The surface this nanobody covers is made largely of loops, edged by strands and short helices, and it mixes charged side chains with hydrophobic ones. It belongs to a peptidylprolyl isomerase from Thiothrix.

Target sequence: MTASPEKVAAGKVVQFTYRIADRHGEIMEQVDLPLSMVFMRHNRLYDVVEKALVGCRVGDEVSVDVPAVDGAWGEADADLILVQDIEHVPPPYRKIGAEAQFQSENGEIKTFRVTSVTEDSVTLDGNHPFAGQTMTFHVKVIAIRDASKDELLHGIESGAPTDFGNTTIH

Starting nanobody: QVQLVESGGGLVQSGDSLRLSCTASGRSLSYFDVGWYRQAPGKRRELVADIGRGGGTGYADSVKGRFTISRDNTKDTVYLQMNSLKPEDTAVYYCNAFVLFGGLNYWGKGTQVTVSS

Structure prediction before any mutation:
Amino acid sequence: MTASPEKVAAGKVVQFTYRIADRHGEIMEQVDLPLSMVFMRHNRLYDVVEKALVGCRVGDEVSVDVPAVDGAWGEADADLILVQDIEHVPPPYRKIGAEAQFQSENGEIKTFRVTSVTEDSVTLDGNHPFAGQTMTFHVKVIAIRDASKDELLHGIESGAPTDFGNTTIH
Amino acid sequence: QVQLVESGGGLVQSGDSLRLSCTASGRSLSYFDVGWYRQAPGKRRELVADIGRGGGTGYADSVKGRFTISRDNTKDTVYLQMNSLKPEDTAVYYCNAFVLFGGLNYWGKGTQVTVSS
């Protein structure tokens, strides 16, 4: 059973795993190797996810919907959806999942993914995969401890060992 | 989509100050943690300072006490005030807007800072 006095709050180091599902329940992103963060410090979670985690204990899991308006991914940009006549598309790019890079006048390079191929057309989409969607965040609390003074000031760098009483893995 | 533009770099003398700005367009910086990174020739890009959406800040040991990061969400701008500059601070400075979930990670093109002895 979880330890009763340790709860997710500001000033804690929280170790967690997560899955992110789209509107159809398909898992779009999953992290099974636990990540650590100083809660409400570095690598800040979305507000609704942070609020749902406050007061959670080890072993708790929260599920939270984050609509596009509240997510950093935002709405789909229709200007990033290109429908091309198939005769103008080179054969390697006439396949769903193919990626094409386009260079603007300013030298910017943008990756577009083929999302549809018909007899007459190829649709390319330059939006982030989450664009325009409400995504469901499933977050499981793995461990909680007080942050040290140094961790409060500097955060926890990705990949650095954290002291939860564990033997250092690397 | 988010586009980040850094400004304020330049050539200065050791001991001088500079203020870098990172301005966003497309999506408000209020949705992101923002970091300043730097890369000297032949070295890996390294985190210099970051600032969370709630205003919490962090600094690399090499710049603590000399650099201050701040944000003004009304201008969609994050600042790096660099005081007591040293030749070792010479690098291209990059702005990064990041959020853990979704792999949303945007970089500016960088601004050169050169500190002469």
């Amino acid at each position: 059973m979880t330890a009763s006095p340790e709860k997710v709050a500001a000033g804690k180091v929280v170790q967690f795993t997560y899955r992110i599902a789209d509107r159809h329940g398909e898992i779009m992103e999953q992290v099974d190797l636990p990540l650590s963060m100083v809660f409400m410090r570095h690598n800040r979670l979305y507000d609704v996810v942070e609020k749902a985690l406050v007061g959670c204990r080890v072993g708790d899991e929260v599920s939270v919907d984050v609509p596009a308006v509240d997510g950093a991914w935002g709405e789909a940009d229709a200007d990033l959806i290109l429908v091309q006549d198939i005769e103008h598309v080179p054969p390697p790019y006439r396949k769903i999942g193919a990626e094409a890079q386009f260079q603007s006048e300013n030298g910017e390079i943008k990756t577009f993914r083929v999302t549809s191929v018909t007899e007459d057309s190829v649709t390319l989409d330059g939006n982030h995969p989450f664009a325009g969607q409400t995504m469901t965040f499933h977050v499981k609390v793995i461990a909680i401890r007080d942050a040290s003074k140094d961790e409060l000031l500097h955060g926890i760098e990705s990949g650095a060992p954290t002291d939860f009483g564990n033997t250092t893995i690397h | 989509q988010v586009q980040l533009v850094e400004s304020g770099g330049g050539l200065v003398q050791s001991g001088d100050s500079l203020r870098l700005s990172c301005t966003a367009s497309g999506r408000s910086l209020s949705y992101f943690d923002v970091g300043w990174y730097r890369q000297a020739p032949g070295k890996r890009r390294e985190l210099v300072a970051d600032i969370g959406r709630g205003g919490g800040t962090g600094y690399a040991d090499s710049v603590k006490g000399r650099f201050t990061i701040s944000r003004d969400n009304t201008k969609d701008t994050v600042y790096l005030q660099m005081n007591s500059l040293k030749p070792e601070d010479t690098a291209v400075y990059y702005c990064n807007a990041f959020v853990l979930f979704g792999g949303l990670n945007y970089w500016g093109k960088g601004t050169q800072v050169t500190v002469s002895s």

The structures and binding effects described here all come from prediction, not measurement. Residues are numbered sequentially along each chain, without an antibody numbering scheme. Each candidate mutates the incumbent, the best design so far, and is compared with it.

Problem: Binder D50 grazes target H42, and binder R53, also in CDR2, forms a salt bridge with target D47. Is D50Y+R53Q predicted to be affinity-enhancing, affinity-reducing or neutral?

Solution: Affinity-reducing, by prediction. The candidate cannot be placed reliably on the target. Glutamine cannot keep the salt bridge, which may matter, though the tyrosine could share the blame.

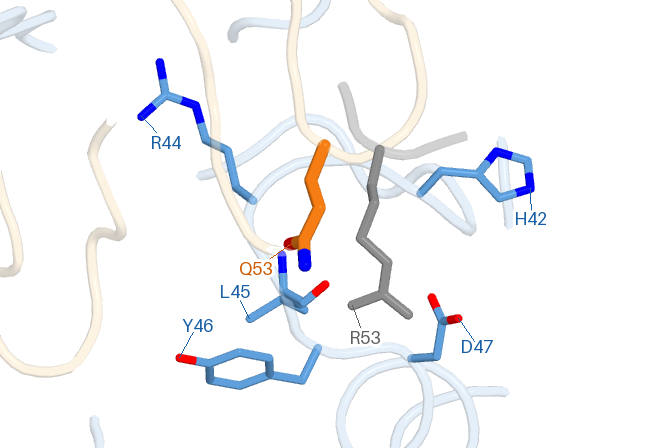
R53Q near target R44, L45 and D47, with the old side chain gray, the new one orange and target residues blue. Throughout, dashed lines are the polar contacts of just the one model drawn; a bond that most other predictions lack is treated as absent in the text.

Problem: R27 in CDR1 hydrogen-bonds to the backbone of target A68, V69 and G71. The backbone of G102 in CDR3 bonds to target E29 and H128. Would R27H+G102M be expected to outbind the incumbent?

Solution: Probably not; it would fall short. No trustworthy pose emerges. Methionine may crowd a close backbone approach, but the two mutations cannot be separated.

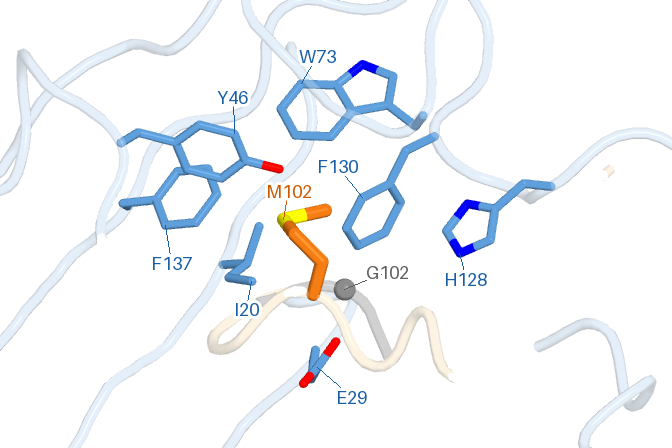
G102M with target E29, W73 and H128.

Problem: G56 in CDR2 only brushes target R41. Does G56D strengthen predicted binding?

Solution: Yes, it does, and G56D joins the incumbent. The aspartate lightly touches target M40 through N43, while binder T57 loses its backbone bond to R41 and binder K64 leaves target H154. A negative charge plausibly suits the neighborhood of R41, although no salt bridge from D56 appears.

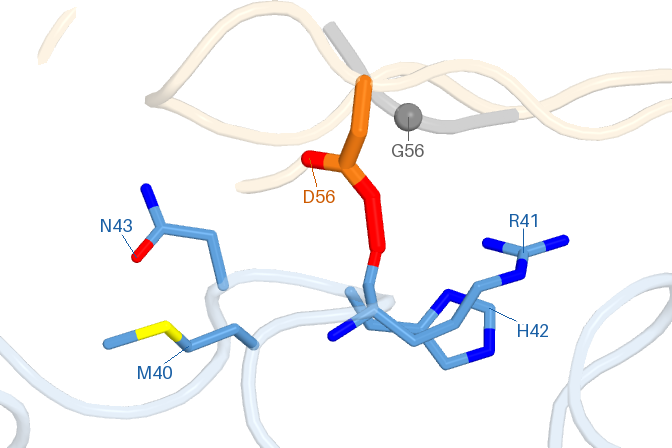
G56D beside target M40, R41, H42 and N43.

Problem: In CDR3, F98 rests against target A160, and N105 skims target T162, D163, N166 and T167. Is F98I+N105M a gain or a loss for modelled binding?

Solution: Seemingly a large loss, with no dependable pose to inspect. Methionine may be ill suited to those polar neighbors, but either mutation could be responsible.

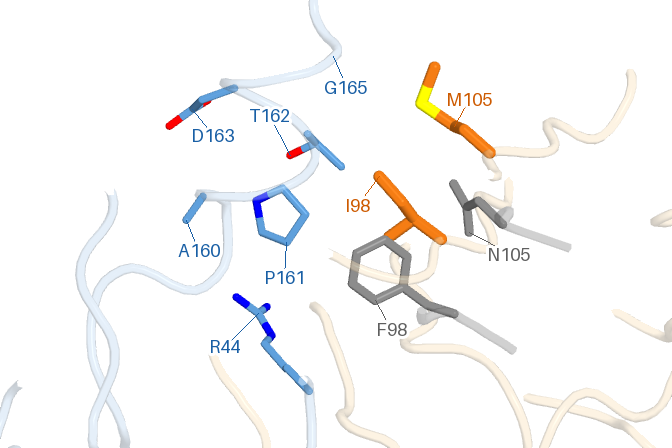
F98I+N105M near target A160, T162 and D163.

Problem: G54 in CDR2 makes glancing contact with target N43, and F98 still rests on target A160. What does G54N+F98A do to predicted affinity?

Solution: It raises it, and both mutations carry forward. N54 brushes target M40, H42 and N43, while A98 has no lasting contact. Binder D50 loses a salt bridge to target R41, and binder V99 leaves target Y46. These contacts do not explain the gain, but the ring at 98 appears dispensable.

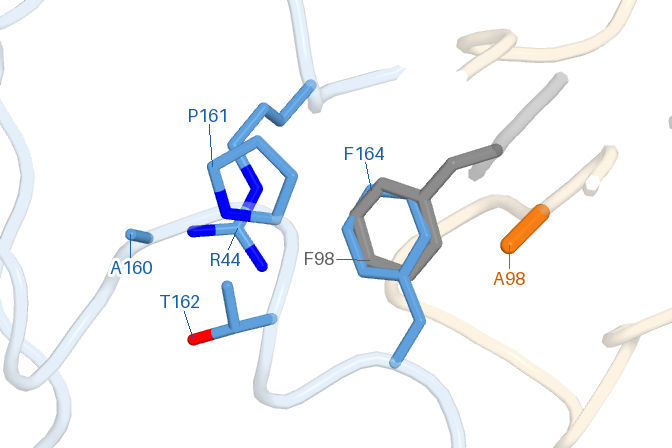
F98A near target R44, A160 and F164.

Problem: F101 in CDR3 sits against target Y18, I20, L45, Y46 and F137. How would you classify the predicted effect of F101D on affinity?

Solution: Strongly affinity-reducing. The model finds no convincing pose. The likely cause is the cost of stripping water from a charged carboxylate in a hydrophobic pocket.

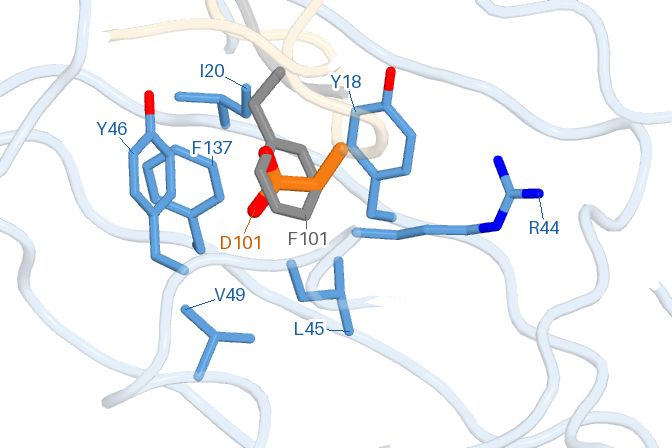
F101D among target Y18, I20, L45, Y46 and F137.

Problem: Y31 in CDR1 hydrogen-bonds to the backbone of target V69 and lies against D70 and A72. Binder G102 bonds through its backbone to target E29 and H128. If built, would Y31Q+G102S be expected to beat the incumbent?

Solution: Probably not; it would fall far short, and its placement is uncertain. Losing the ring at 31, adding a side chain at 102, or both could be at fault.

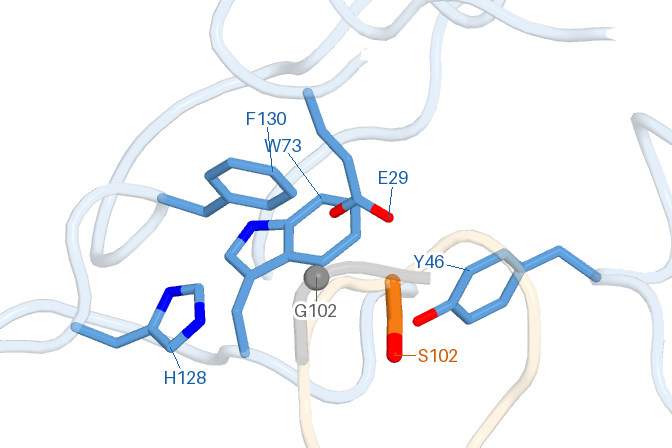
G102S with target E29, W73 and H128.

Problem: In CDR2, I51 has no stable target contact, and N54 lightly touches target M40, H42 and N43. Does I51K+N54Y strengthen computed binding?

Solution: No, it gets weaker. K51 still makes no steady contact, while Y54 presses on target N43 and D47 and hydrogen-bonds to D47. Binder R27 loses target A68, and binder Y31 loses target D70. Position 51 usually faces a nanobody's core, so lysine there may offset whatever the tyrosine offers.

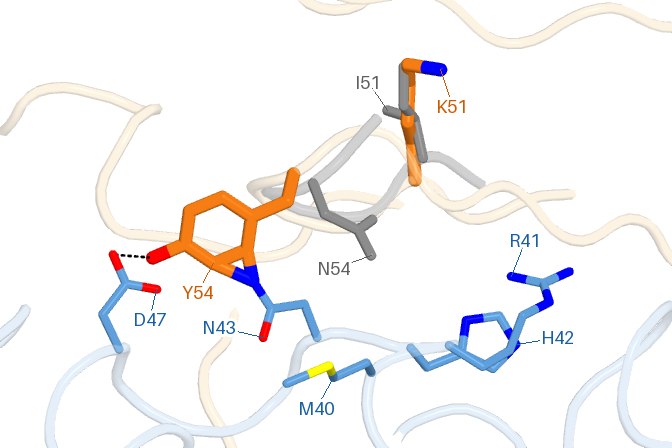
I51K+N54Y with target H42, N43 and D47.

Problem: Binder Y31 touches target V69, D70 and A72, and binder F101 occupies the pocket of target Y18, I20, L45, Y46 and F137. In your view, is Y31F+F101G a predicted gain or loss?

Solution: Seemingly a gain, and both mutations are kept. F31 lies along target D70, G71 and A72, and the backbone of G101 hydrogen-bonds to target Y46. Binder D50 regains target R41, N54 bonds to the M40 backbone, and V99 trades A72 for Y46, although L100 leaves L35. Glycine may let CDR3 settle differently, but neither mutation can claim the credit alone.

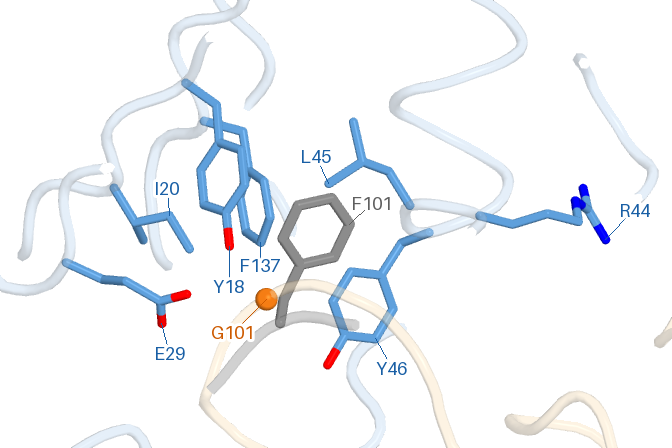
F101G with target Y18, L45, Y46 and F137.

Problem: L100 in CDR3 nestles against target F16, N43, R44 and L45, with a backbone-to-backbone hydrogen bond to R44. What does L100F do to modelled affinity?

Solution: It lowers it. F100 keeps that bond and exchanges target N43 for L35, but the binder moves, and its R27 loses target A68. The ring is probably too bulky for leucine's seat.

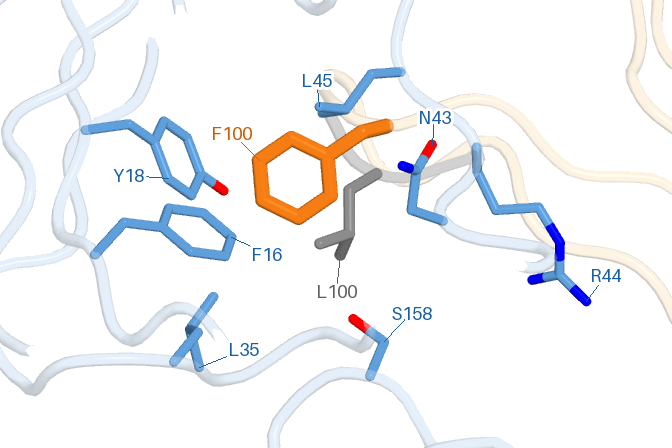
L100F among target F16, L35, R44 and L45.

Problem: Binder D56 leans on target R41, and the backbone of binder G102 bonds to target E29 and H128. Is D56Q+G102H predicted to enhance affinity, reduce it or leave it alone?

Solution: To reduce it sharply. Both positions keep their contacts, and H102 adds target P129 and F130. Yet the pose changes, with binder N54 losing target M40 and binder L100 losing target F16. Added bulk may displace CDR3, and the missing charge at 56 may contribute.

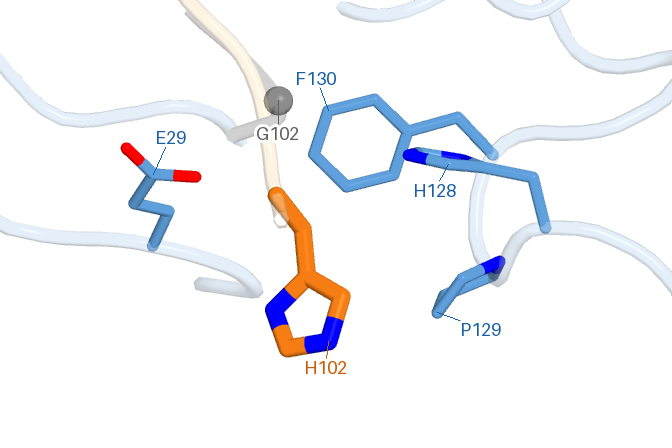
G102H with target E29, H128, P129 and F130.

Problem: Binder R53 lies against target R44 despite their like charges, hydrogen-bonds to the L45 backbone and forms a salt bridge with D47. Would R53H be expected to bind better than the incumbent?

Solution: Probably not; it would trail by a wide margin, with no credible pose. Histidine, shorter and mostly neutral, likely cannot replace arginine's bonds. The earlier glutamine candidate fits that reading.

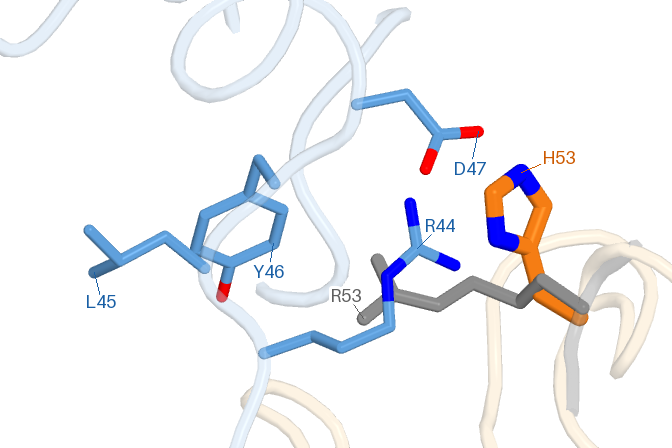
R53H laid onto the earlier design's pose, with target R44, L45 and D47.

Problem: G103 in CDR3 just grazes target E29. Does G103Y strengthen predicted binding?

Solution: No, it gets much weaker. Y103 gains a backbone hydrogen bond to E29, but the binder shifts, and its N54 loses target M40. This stretch of loop may need glycine's small size or flexibility.

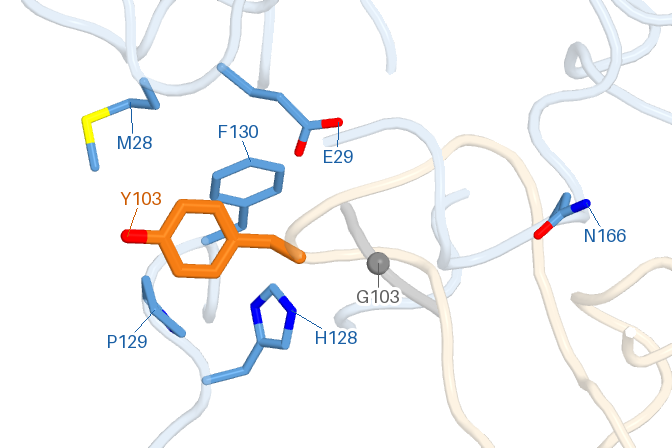
G103Y near target E29, H128 and F130.

Problem: V99 in CDR3 sits against target Y46. Would you call V99F a gain or a loss for computed binding?

Solution: Seemingly a heavy loss. F99 reaches target R44, L45 and Y46, but the pose moves, breaking the bonds from binder R27 to target A68 and binder T57 to target R41. The larger side chain probably acts as a wedge.

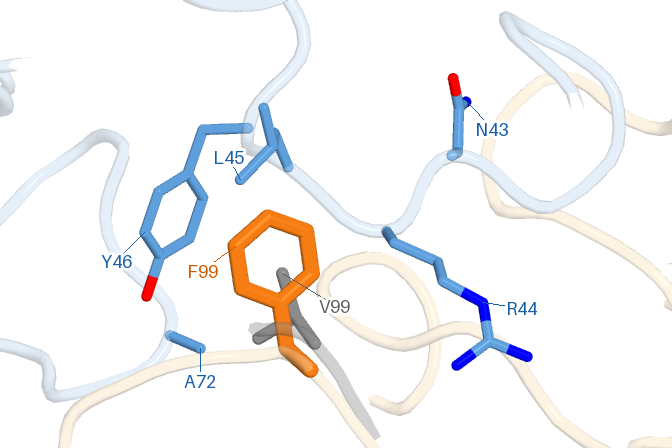
V99F beside target R44, L45 and Y46.

Problem: D33 in CDR1 forms a salt bridge with target R44. Binder L100 bonds to that residue's backbone and contacts target F16, N43, R44 and L45. What does D33T+L100N do to predicted affinity?

Solution: It lowers it. T33 bonds to the target H42 backbone instead, N100 keeps only the backbone bond, and binder D50 loses target R41. New bonds from binder K64 to target H154 and binder G101 to target Y18 apparently cannot repay two salt bridges and leucine's packing.

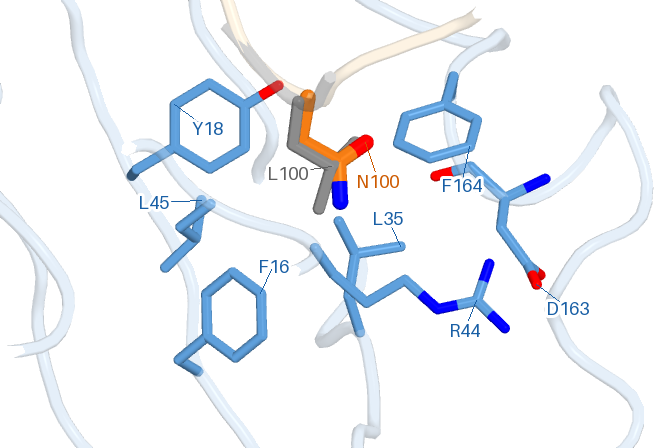
L100N with target F16, R44 and L45.

Problem: Binder G101 hydrogen-bonds through its backbone to target Y46. Would you classify G101Y as enhancing, reducing or neutral for modelled affinity?

Solution: Affinity-reducing. Y101 fills the pocket of target Y18, I20, L45, Y46 and F137 and bonds to the R44 backbone. Binder D56 gains a salt bridge to target R41, L100 regains L35, and V99 swaps Y46 for A72, but D50 loses R41 and H42. A ring fits, then, yet seems to cost the arrangement that glycine allows.

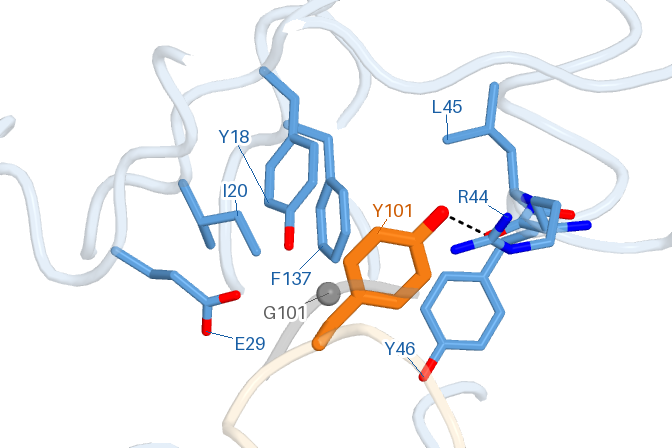
G101Y among target Y18, I20, L45, Y46 and F137.

Problem: Binder R27 hydrogen-bonds to the backbone of target A68, G71 and A72 and rests on A72. Would R27I be expected to beat the incumbent?

Solution: Most likely, yes, and it becomes the incumbent. I27 makes no persistent target contact, and binder N54 loses its bond to target M40, so the contacts leave the gain unexplained. Isoleucine may favor a useful CDR1 shape.

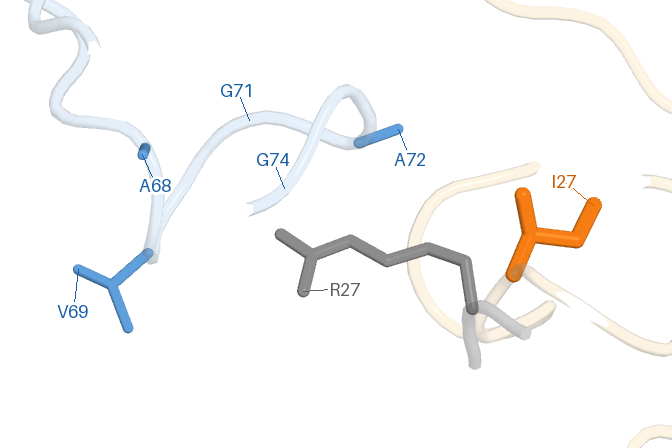
R27I near target A68, G71 and A72.

The best design overall is R27I+Y31F+G54N+G56D+F98A+F101G, predicted to bind far better than the starting nanobody, with a confidently modelled interface.

Final sequence: QVQLVESGGGLVQSGDSLRLSCTASGISLSFFDVGWYRQAPGKRRELVADIGRNGDTGYADSVKGRFTISRDNTKDTVYLQMNSLKPEDTAVYYCNAAVLGGGLNYWGKGTQVTVSS

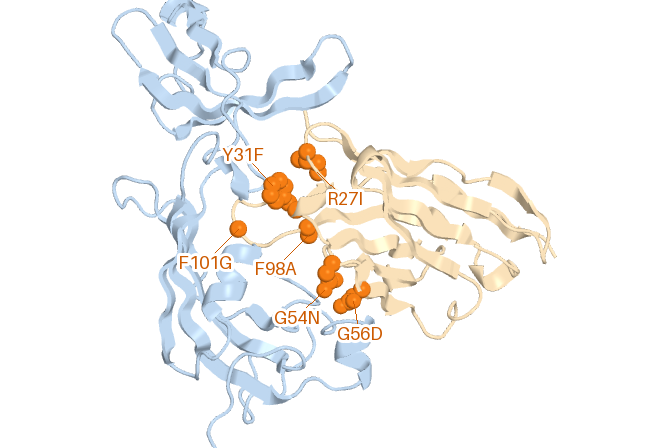
The final complex, with the target pale blue, the binder pale orange and side chains that differ from the start as orange spheres.

The predictions favor a binder that complements the target's charges from R41 to D47. That means acidic D33 and D50 facing target R44 and R41, aspartate at 56 beside R41, and arginine at 53 reaching target D47. They also favor modest hydrophobic side chains in CDR3, with V99 against target L45 and Y46 and L100 against target F16, R44 and L45. Binder F31, F32 and L104 gather around target A72.

Glycines are favored at binder 101 to 103, where backbone bonds from G101 and G102 reach target Y46, E29 and H128, although 102 is only ever mutated alongside another position. Positions 27 and 98 need no steady target contact. The predictions argue against acid at 101, replacing R53, and aromatic rings at 99, 100 or 103, whose added contacts come with a displaced pose and weaker expected binding.